# Nanobody variants against an AlpA family phage regulatory protein

The target is an AlpA family phage regulatory protein from Pseudomonadota.

Target sequence: MSISESMLTKKEVKATLHYKSDSGFHEFLKRTPEFPKSVKLGLRRVGWAASEVNEYIESRLNTREQGDK

Starting nanobody, numbered sequentially along the chain: EVQLVESGGGVVQPGRSLRLSCAASGFTLSNNFMHWVRQAPGKGLEWIGNILFGGTTVMNPSLKSLVTISRDDSTNTLYLQMNSLRAEDTAIYYCARAKNFIPRFLSRDDPSDSWGKGTLVTVSS

The two are predicted to dock like this:
Amino acid sequence: MSISESMLTKKEVKATLHYKSDSGFHEFLKRTPEFPKSVKLGLRRVGWAASEVNEYIESRLNTREQGDK
Amino acid sequence: EVQLVESGGGVVQPGRSLRLSCAASGFTLSNNFMHWVRQAPGKGLEWIGNILFGGTTVMNPSLKSLVTISRDDSTNTLYLQMNSLRAEDTAIYYCARAKNFIPRFLSRDDPSDSWGKGTLVTVSS
């Protein structure tokens, strides 16, 4: 299912991935280069495309279902 | 105690508009992923869309031009505006608090999600 294009804030992405701290989330980003890159939305403002975050998570679930190798 | 109470349903004629409300208590809407979902008679759940912490919405593309989700933080109330209603819009409409913005994870059987009891909209001439 596709979703409309919208930008998620860091707070929303952390909530989606169950990260409570910035340091935990930052370490996740460093270790997970396949996670969608943030987009600069203005001065000191970044966001993540909701469609890309959704696709990342869907891809992880599909990989889990197809193989545990 | 977390509660979600939908209201505003009823019988409406085709082509009319209707605004549904979801009054939330026990938590703050703007800090939670709030969704609208509907279920037509004999059908599965259909996701309508959600509203993010700052008020931006993520919508089901099939419904994007027909419905609008909004939120009033001063009354802690979520809204669904529906326009040009048709018979296929007949359904029970639910608001839900979920752990994220992704519709795939919404479930009426997940105790970590909060659901209202729903409000029935019947579109009939």

All structures and binding effects here are predictions from modelled interfaces, not measurements.

1. What does Met59Tyr do in the nanobody's CDR2? Prediction: affinity is expected to stay about the same, and the starting sequence remains the working design. Methionine and tyrosine make the same backbone hydrogen bonds with the target's Ser4, which may explain the tolerance. Elsewhere, the binder's Phe33 loses contact with target Glu12, and its Leu52 with target Leu8, at no evident cost.

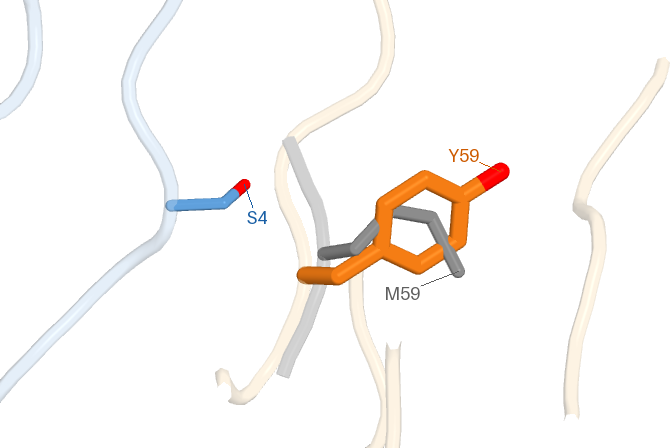
Met59Tyr beside target Ser4, with the old side chain in gray, the new one in orange and the target in blue. The close-ups each come from a single predicted structure, whose polar contacts are dashed; the text counts only contacts that most of the models share.

2. How does Leu52Val, also in CDR2, fare? Prediction: this mutant is less likely to bind, by the model, so leucine stays. It rests against the target's Leu8 and Glu12. Valine is shorter and may not reach them, though the mutant cannot be placed reliably enough to tell.

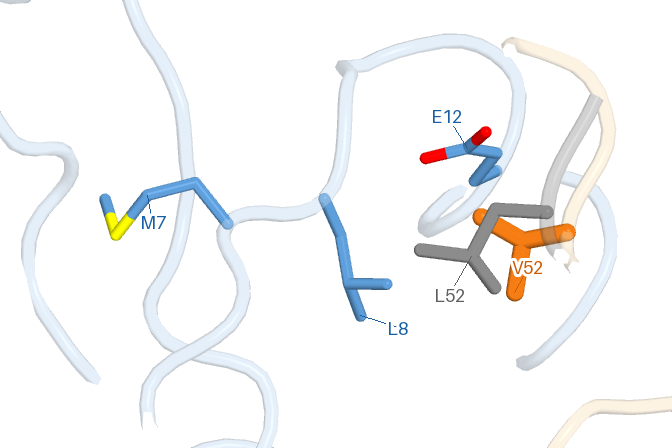
Leu52Val with target Met7, Leu8 and Glu12.

3. What happens when Phe33Tyr adds a hydroxyl in CDR1? Prediction: the change is expected to reduce affinity and is dropped. The phenylalanine ring lies against the target's helical residues Glu12 and Ala15. A hydroxyl might lack room or a hydrogen-bond partner there, but the mutant's binding geometry is uncertain.

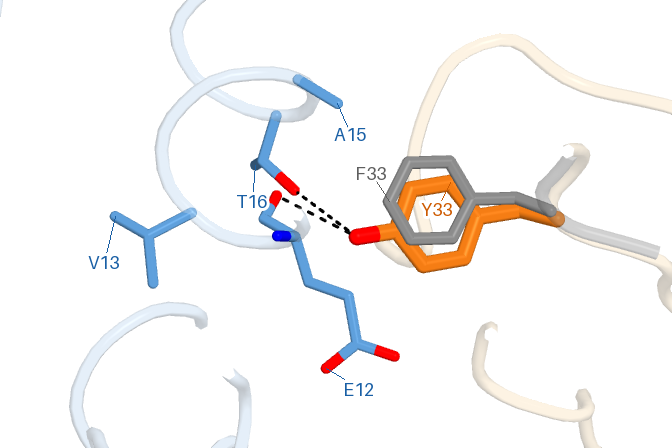
Phe33Tyr with target Glu12, Val13, Ala15 and Thr16.

4. What comes of giving CDR2 a charged side chain with Gly54Glu? Prediction: it is expected to enhance affinity, and this mutant becomes the working design. Glycine only grazes the target's Glu12, whereas the new glutamate contacts target Thr9 and forms a backbone hydrogen bond with Glu12. The benefit plausibly comes from this closer fit, since no salt bridge appears that would credit the charge itself.

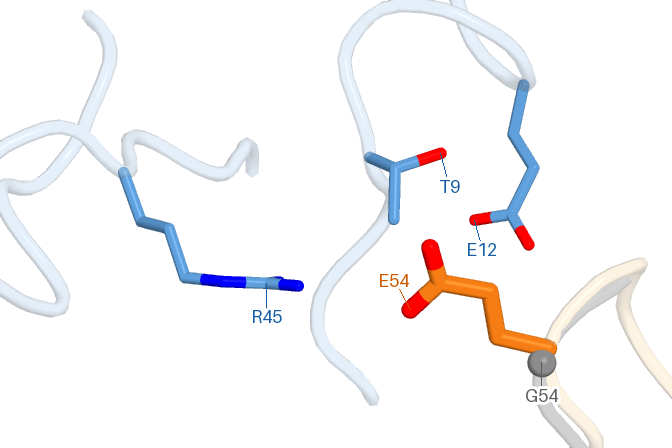
Gly54Glu with target Thr9, Glu12 and Arg45.

5. How does the neighbouring CDR2 position respond to Phe53Met? Prediction: expected affinity falls sharply, and phenylalanine is kept. Its ring covers the target's Lys11, Glu12 and Ala15. Methionine retains Lys11 and Glu12, including the backbone hydrogen bond to the latter, but loses Ala15. A broad, rigid ring seems to suit this helix surface better than a slim, flexible chain.

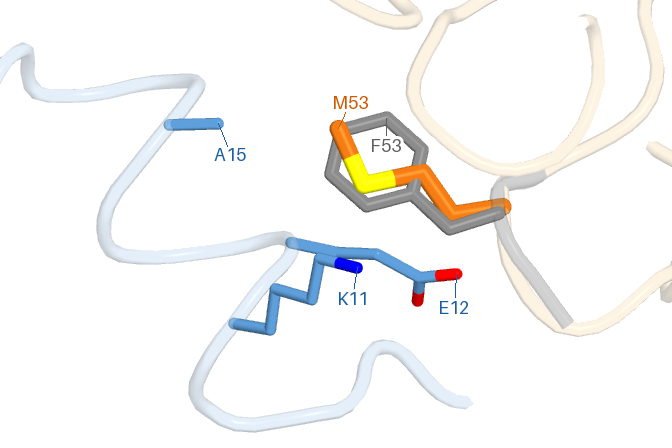
Phe53Met with target Lys11, Glu12 and Ala15.

6. What is the effect of Phe101Leu in CDR3? Prediction: the model makes binding far less likely, so the change is set aside. The binder's Phe101 sits among the target's Ile3, Leu8, Thr16, Ala50, Val53 and Asn54, a largely nonpolar patch assembled from distant parts of the chain. Leucine probably fills it less completely, although the mutant yields no dependable structure of the complex.

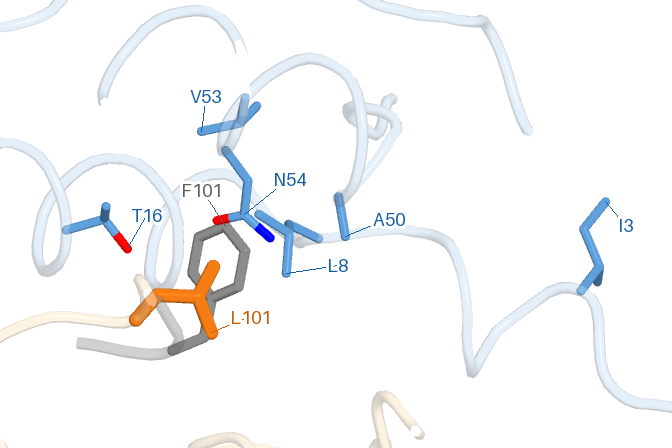
Phe101Leu with target Ile3, Leu8, Thr16, Ala50, Val53 and Asn54.

7. Does moving a side-chain branch in CDR3 with Ile102Leu matter? Prediction: binding is about as likely as before, by the model, and isoleucine stays. Both isomers touch the target's Asn54 and Ile57. The binder's Lys99 gains contact with target His18, while its Asn100, Phe101 and Pro103 lose target Thr16, Asn54 and Ile3, respectively. These shifts may roughly cancel.

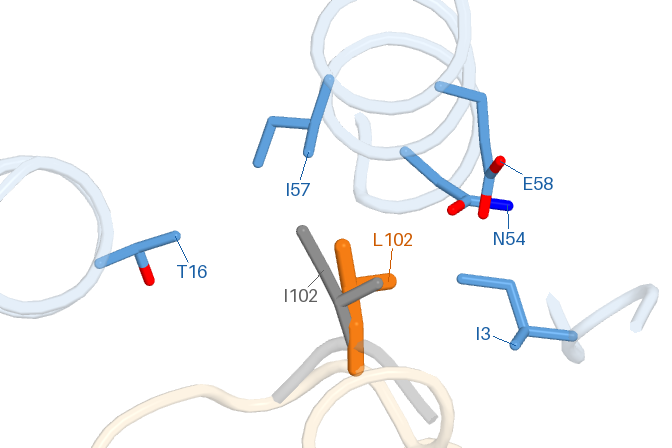
Ile102Leu with target Ile3, Thr16, Asn54, Ile57 and Glu58.

8. What does Phe101Val do in CDR3? Prediction: it is expected to reduce affinity greatly and is not kept. The model finds no convincing arrangement for this mutant. Valine is hydrophobic but presumably too short to span the patch that phenylalanine covers, from target Ile3 and Leu8 across to Ala50 and Val53.

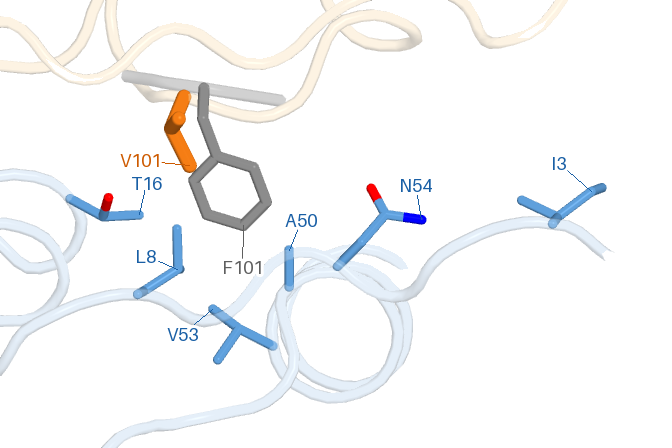
Phe101Val with target Ile3, Leu8, Thr16, Ala50, Val53 and Asn54.

9. How does an aromatic ring, Leu52Tyr, fare in CDR2? Prediction: this mutant is much less likely to bind, by the model, and leucine remains. Tyrosine keeps leucine's contacts with target Leu8 and Glu12, and also touches and hydrogen-bonds to target Ser6. However, the nanobody shifts. Its Phe33 leaves target Ala15, its framework Trp47 leaves target Met1, and its Thr57 loses a backbone hydrogen bond to target Ser6. The extra bulk appears to gain local contact at the expense of the wider fit.

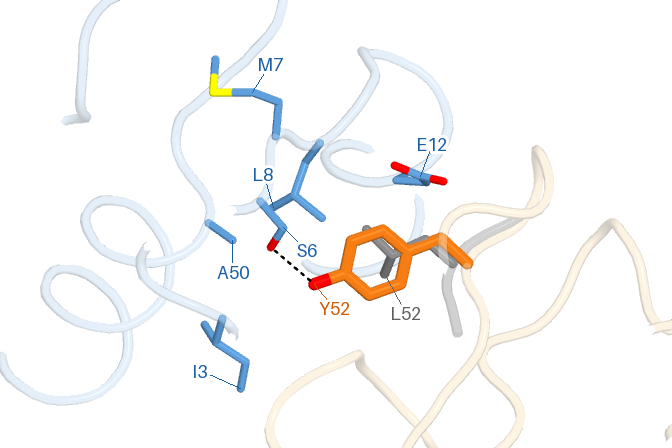
Leu52Tyr with target Ile3, Ser6, Met7, Leu8, Glu12 and Ala50.

10. What if Phe33Val puts a small nonpolar residue in CDR1? Prediction: a large drop in affinity is expected, so the working design is unchanged. Valine may fall short of the target's Glu12 and Ala15, where the ring rests, but the mutant's own contacts cannot be assigned with confidence.

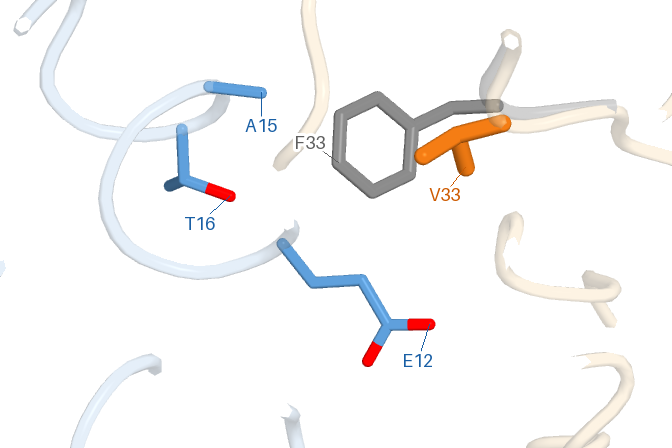
Phe33Val laid onto the earlier design's pose, with target Glu12, Ala15 and Thr16.

11. And what about a small polar residue there, Phe33Ser? Prediction: by the model, binding becomes far less likely, and phenylalanine stays. No trustworthy placement emerges. Serine offers little nonpolar surface, so it probably cannot replace the ring against target Glu12 and Ala15.

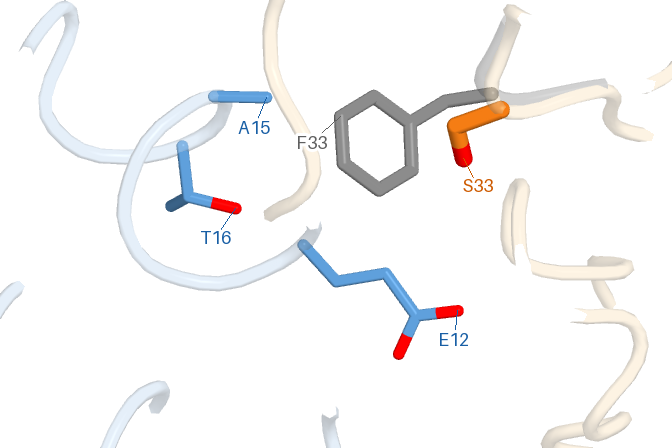
Phe33Ser laid onto the earlier design's pose, with target Glu12, Ala15 and Thr16.

12. What does Met59Tyr do now that CDR2 carries Gly54Glu? Prediction: this time it is expected to reduce affinity, and methionine is retained. The backbone hydrogen bonds with target Ser4 persist, so the contacts do not explain the decline. A change that looks neutral in one sequence need not be neutral in a close relative.

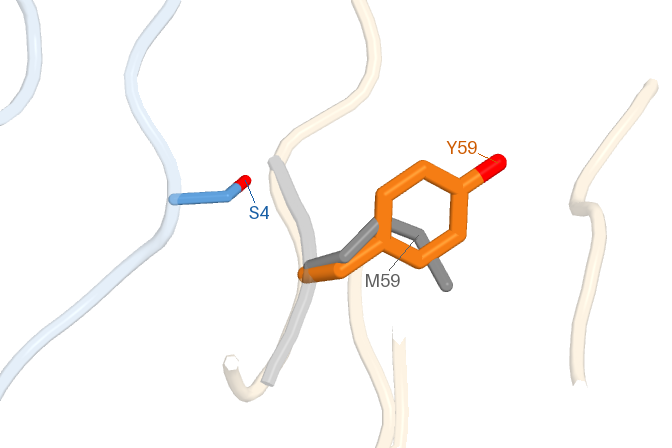
Met59Tyr with target Ser4.

13. How does Phe33Tyr in CDR1 fare alongside Gly54Glu? Prediction: expected affinity is far below the working design's, and the change is discarded. The model cannot settle on how this mutant binds. With valine and serine also disfavored, the surface at target Glu12 and Ala15 seems to prefer an aromatic ring with no polar tip.

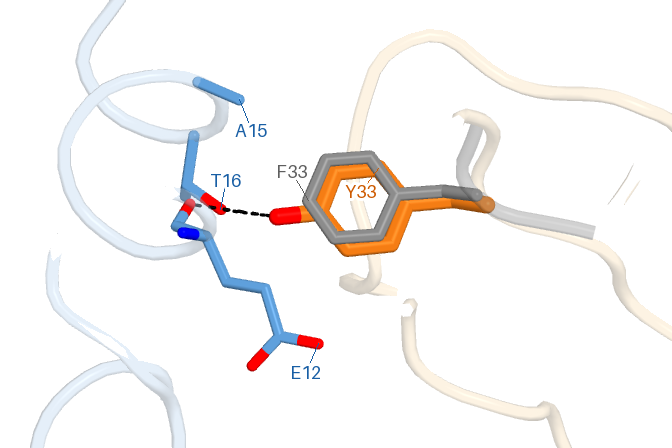
Phe33Tyr with target Glu12, Ala15 and Thr16.

14. What follows from Met59His in CDR2? Prediction: the mutant is less likely to bind, according to the model, so methionine stays. Histidine, like tyrosine, preserves the backbone hydrogen bonds with target Ser4, leaving no visible cause in the contacts. A flexible chain may simply be easier to accommodate than a ring in this working design.

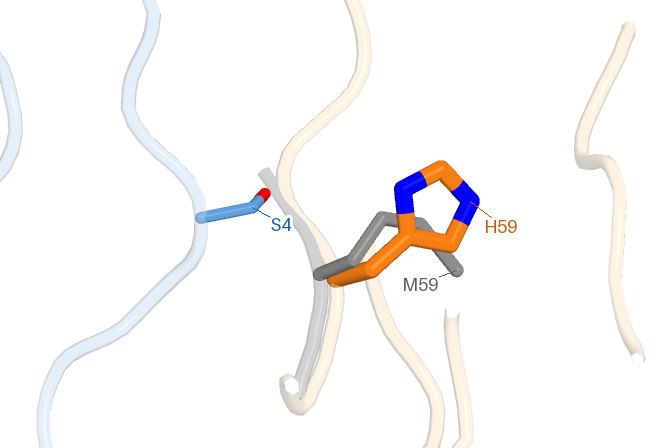
Met59His with target Ser4.

15. What happens when Phe105Leu replaces a ring in CDR3? Prediction: this mutant is more likely to bind, by the model, and the change joins Gly54Glu in the working design. Phenylalanine touches the target's helical residues Ile57 and Leu61, while leucine keeps only Leu61. Meanwhile, the binder's Lys99 gains contact with target His18. The smaller side chain may let the loop settle better, but the His18 contact also appears with Ile102Leu without a net gain, so it may not be the whole explanation.

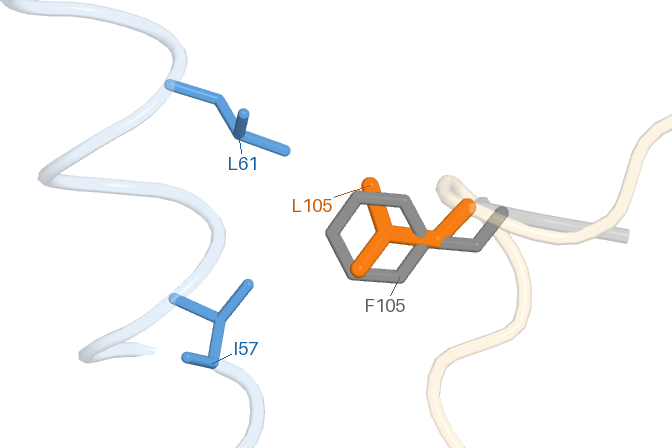
Phe105Leu with target Ile57 and Leu61.

16. What does Phe101Leu do with Leu105 now in the same loop? Prediction: it is expected to reduce affinity severely, and Phe101 is kept. In the working design, that ring nestles among target Ile3, Leu8, Thr16, Ala50 and Val53. The mutant again has no reliable placement, consistent with a patch that needs a large, flat side chain.

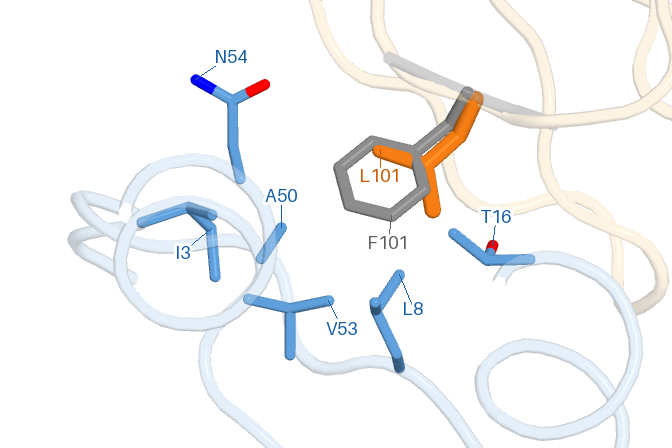
Phe101Leu with target Ile3, Leu8, Thr16, Ala50, Val53 and Asn54.

The best design overall is Gly54Glu/Phe105Leu. By the model, it is far more likely to bind than the starting nanobody, and its interface is predicted with moderate confidence.

Final sequence: EVQLVESGGGVVQPGRSLRLSCAASGFTLSNNFMHWVRQAPGKGLEWIGNILFEGTTVMNPSLKSLVTISRDDSTNTLYLQMNSLRAEDTAIYYCARAKNFIPRLLSRDDPSDSWGKGTLVTVSS

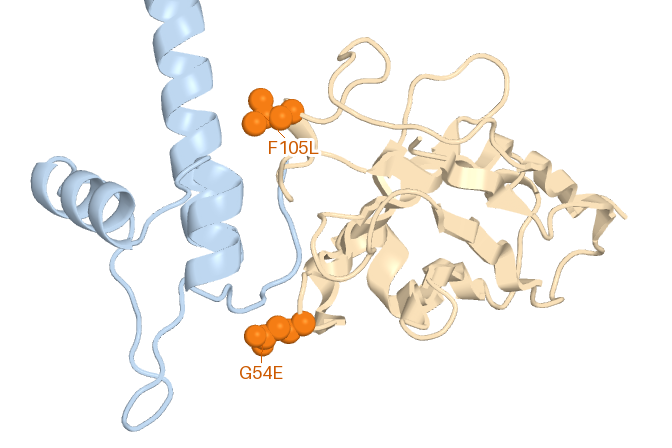
The final complex, with the target in pale blue, the binder in pale orange and the Gly54Glu/Phe105Leu side chains as orange spheres.

Against this target, the predictions favor phenylalanine at binder positions 33, 53 and 101. The first two cover the target helix around Glu12 and Ala15, and the third fills the nonpolar patch around target Ile3, Leu8, Ala50 and Val53. Binder position 52 does best with leucine, between valine and tyrosine in size, and position 59 with methionine, whose backbone pairs with target Ser4. In the final model, the binder's Ile102 contacts target Asn54 and Ile57, and its Arg104 forms a salt bridge with target Glu65. Leucine is tolerated at 102, while 104 is untested.

The predictions also favor leucine at binder position 105 and glutamate over glycine at 54, although the glutamate's contacts do not appear in the final model, leaving its role uncertain. They argue against replacing the rings at 33, 53 or 101 with smaller side chains, adding a hydroxyl at 33, or putting a ring at 52 or 59.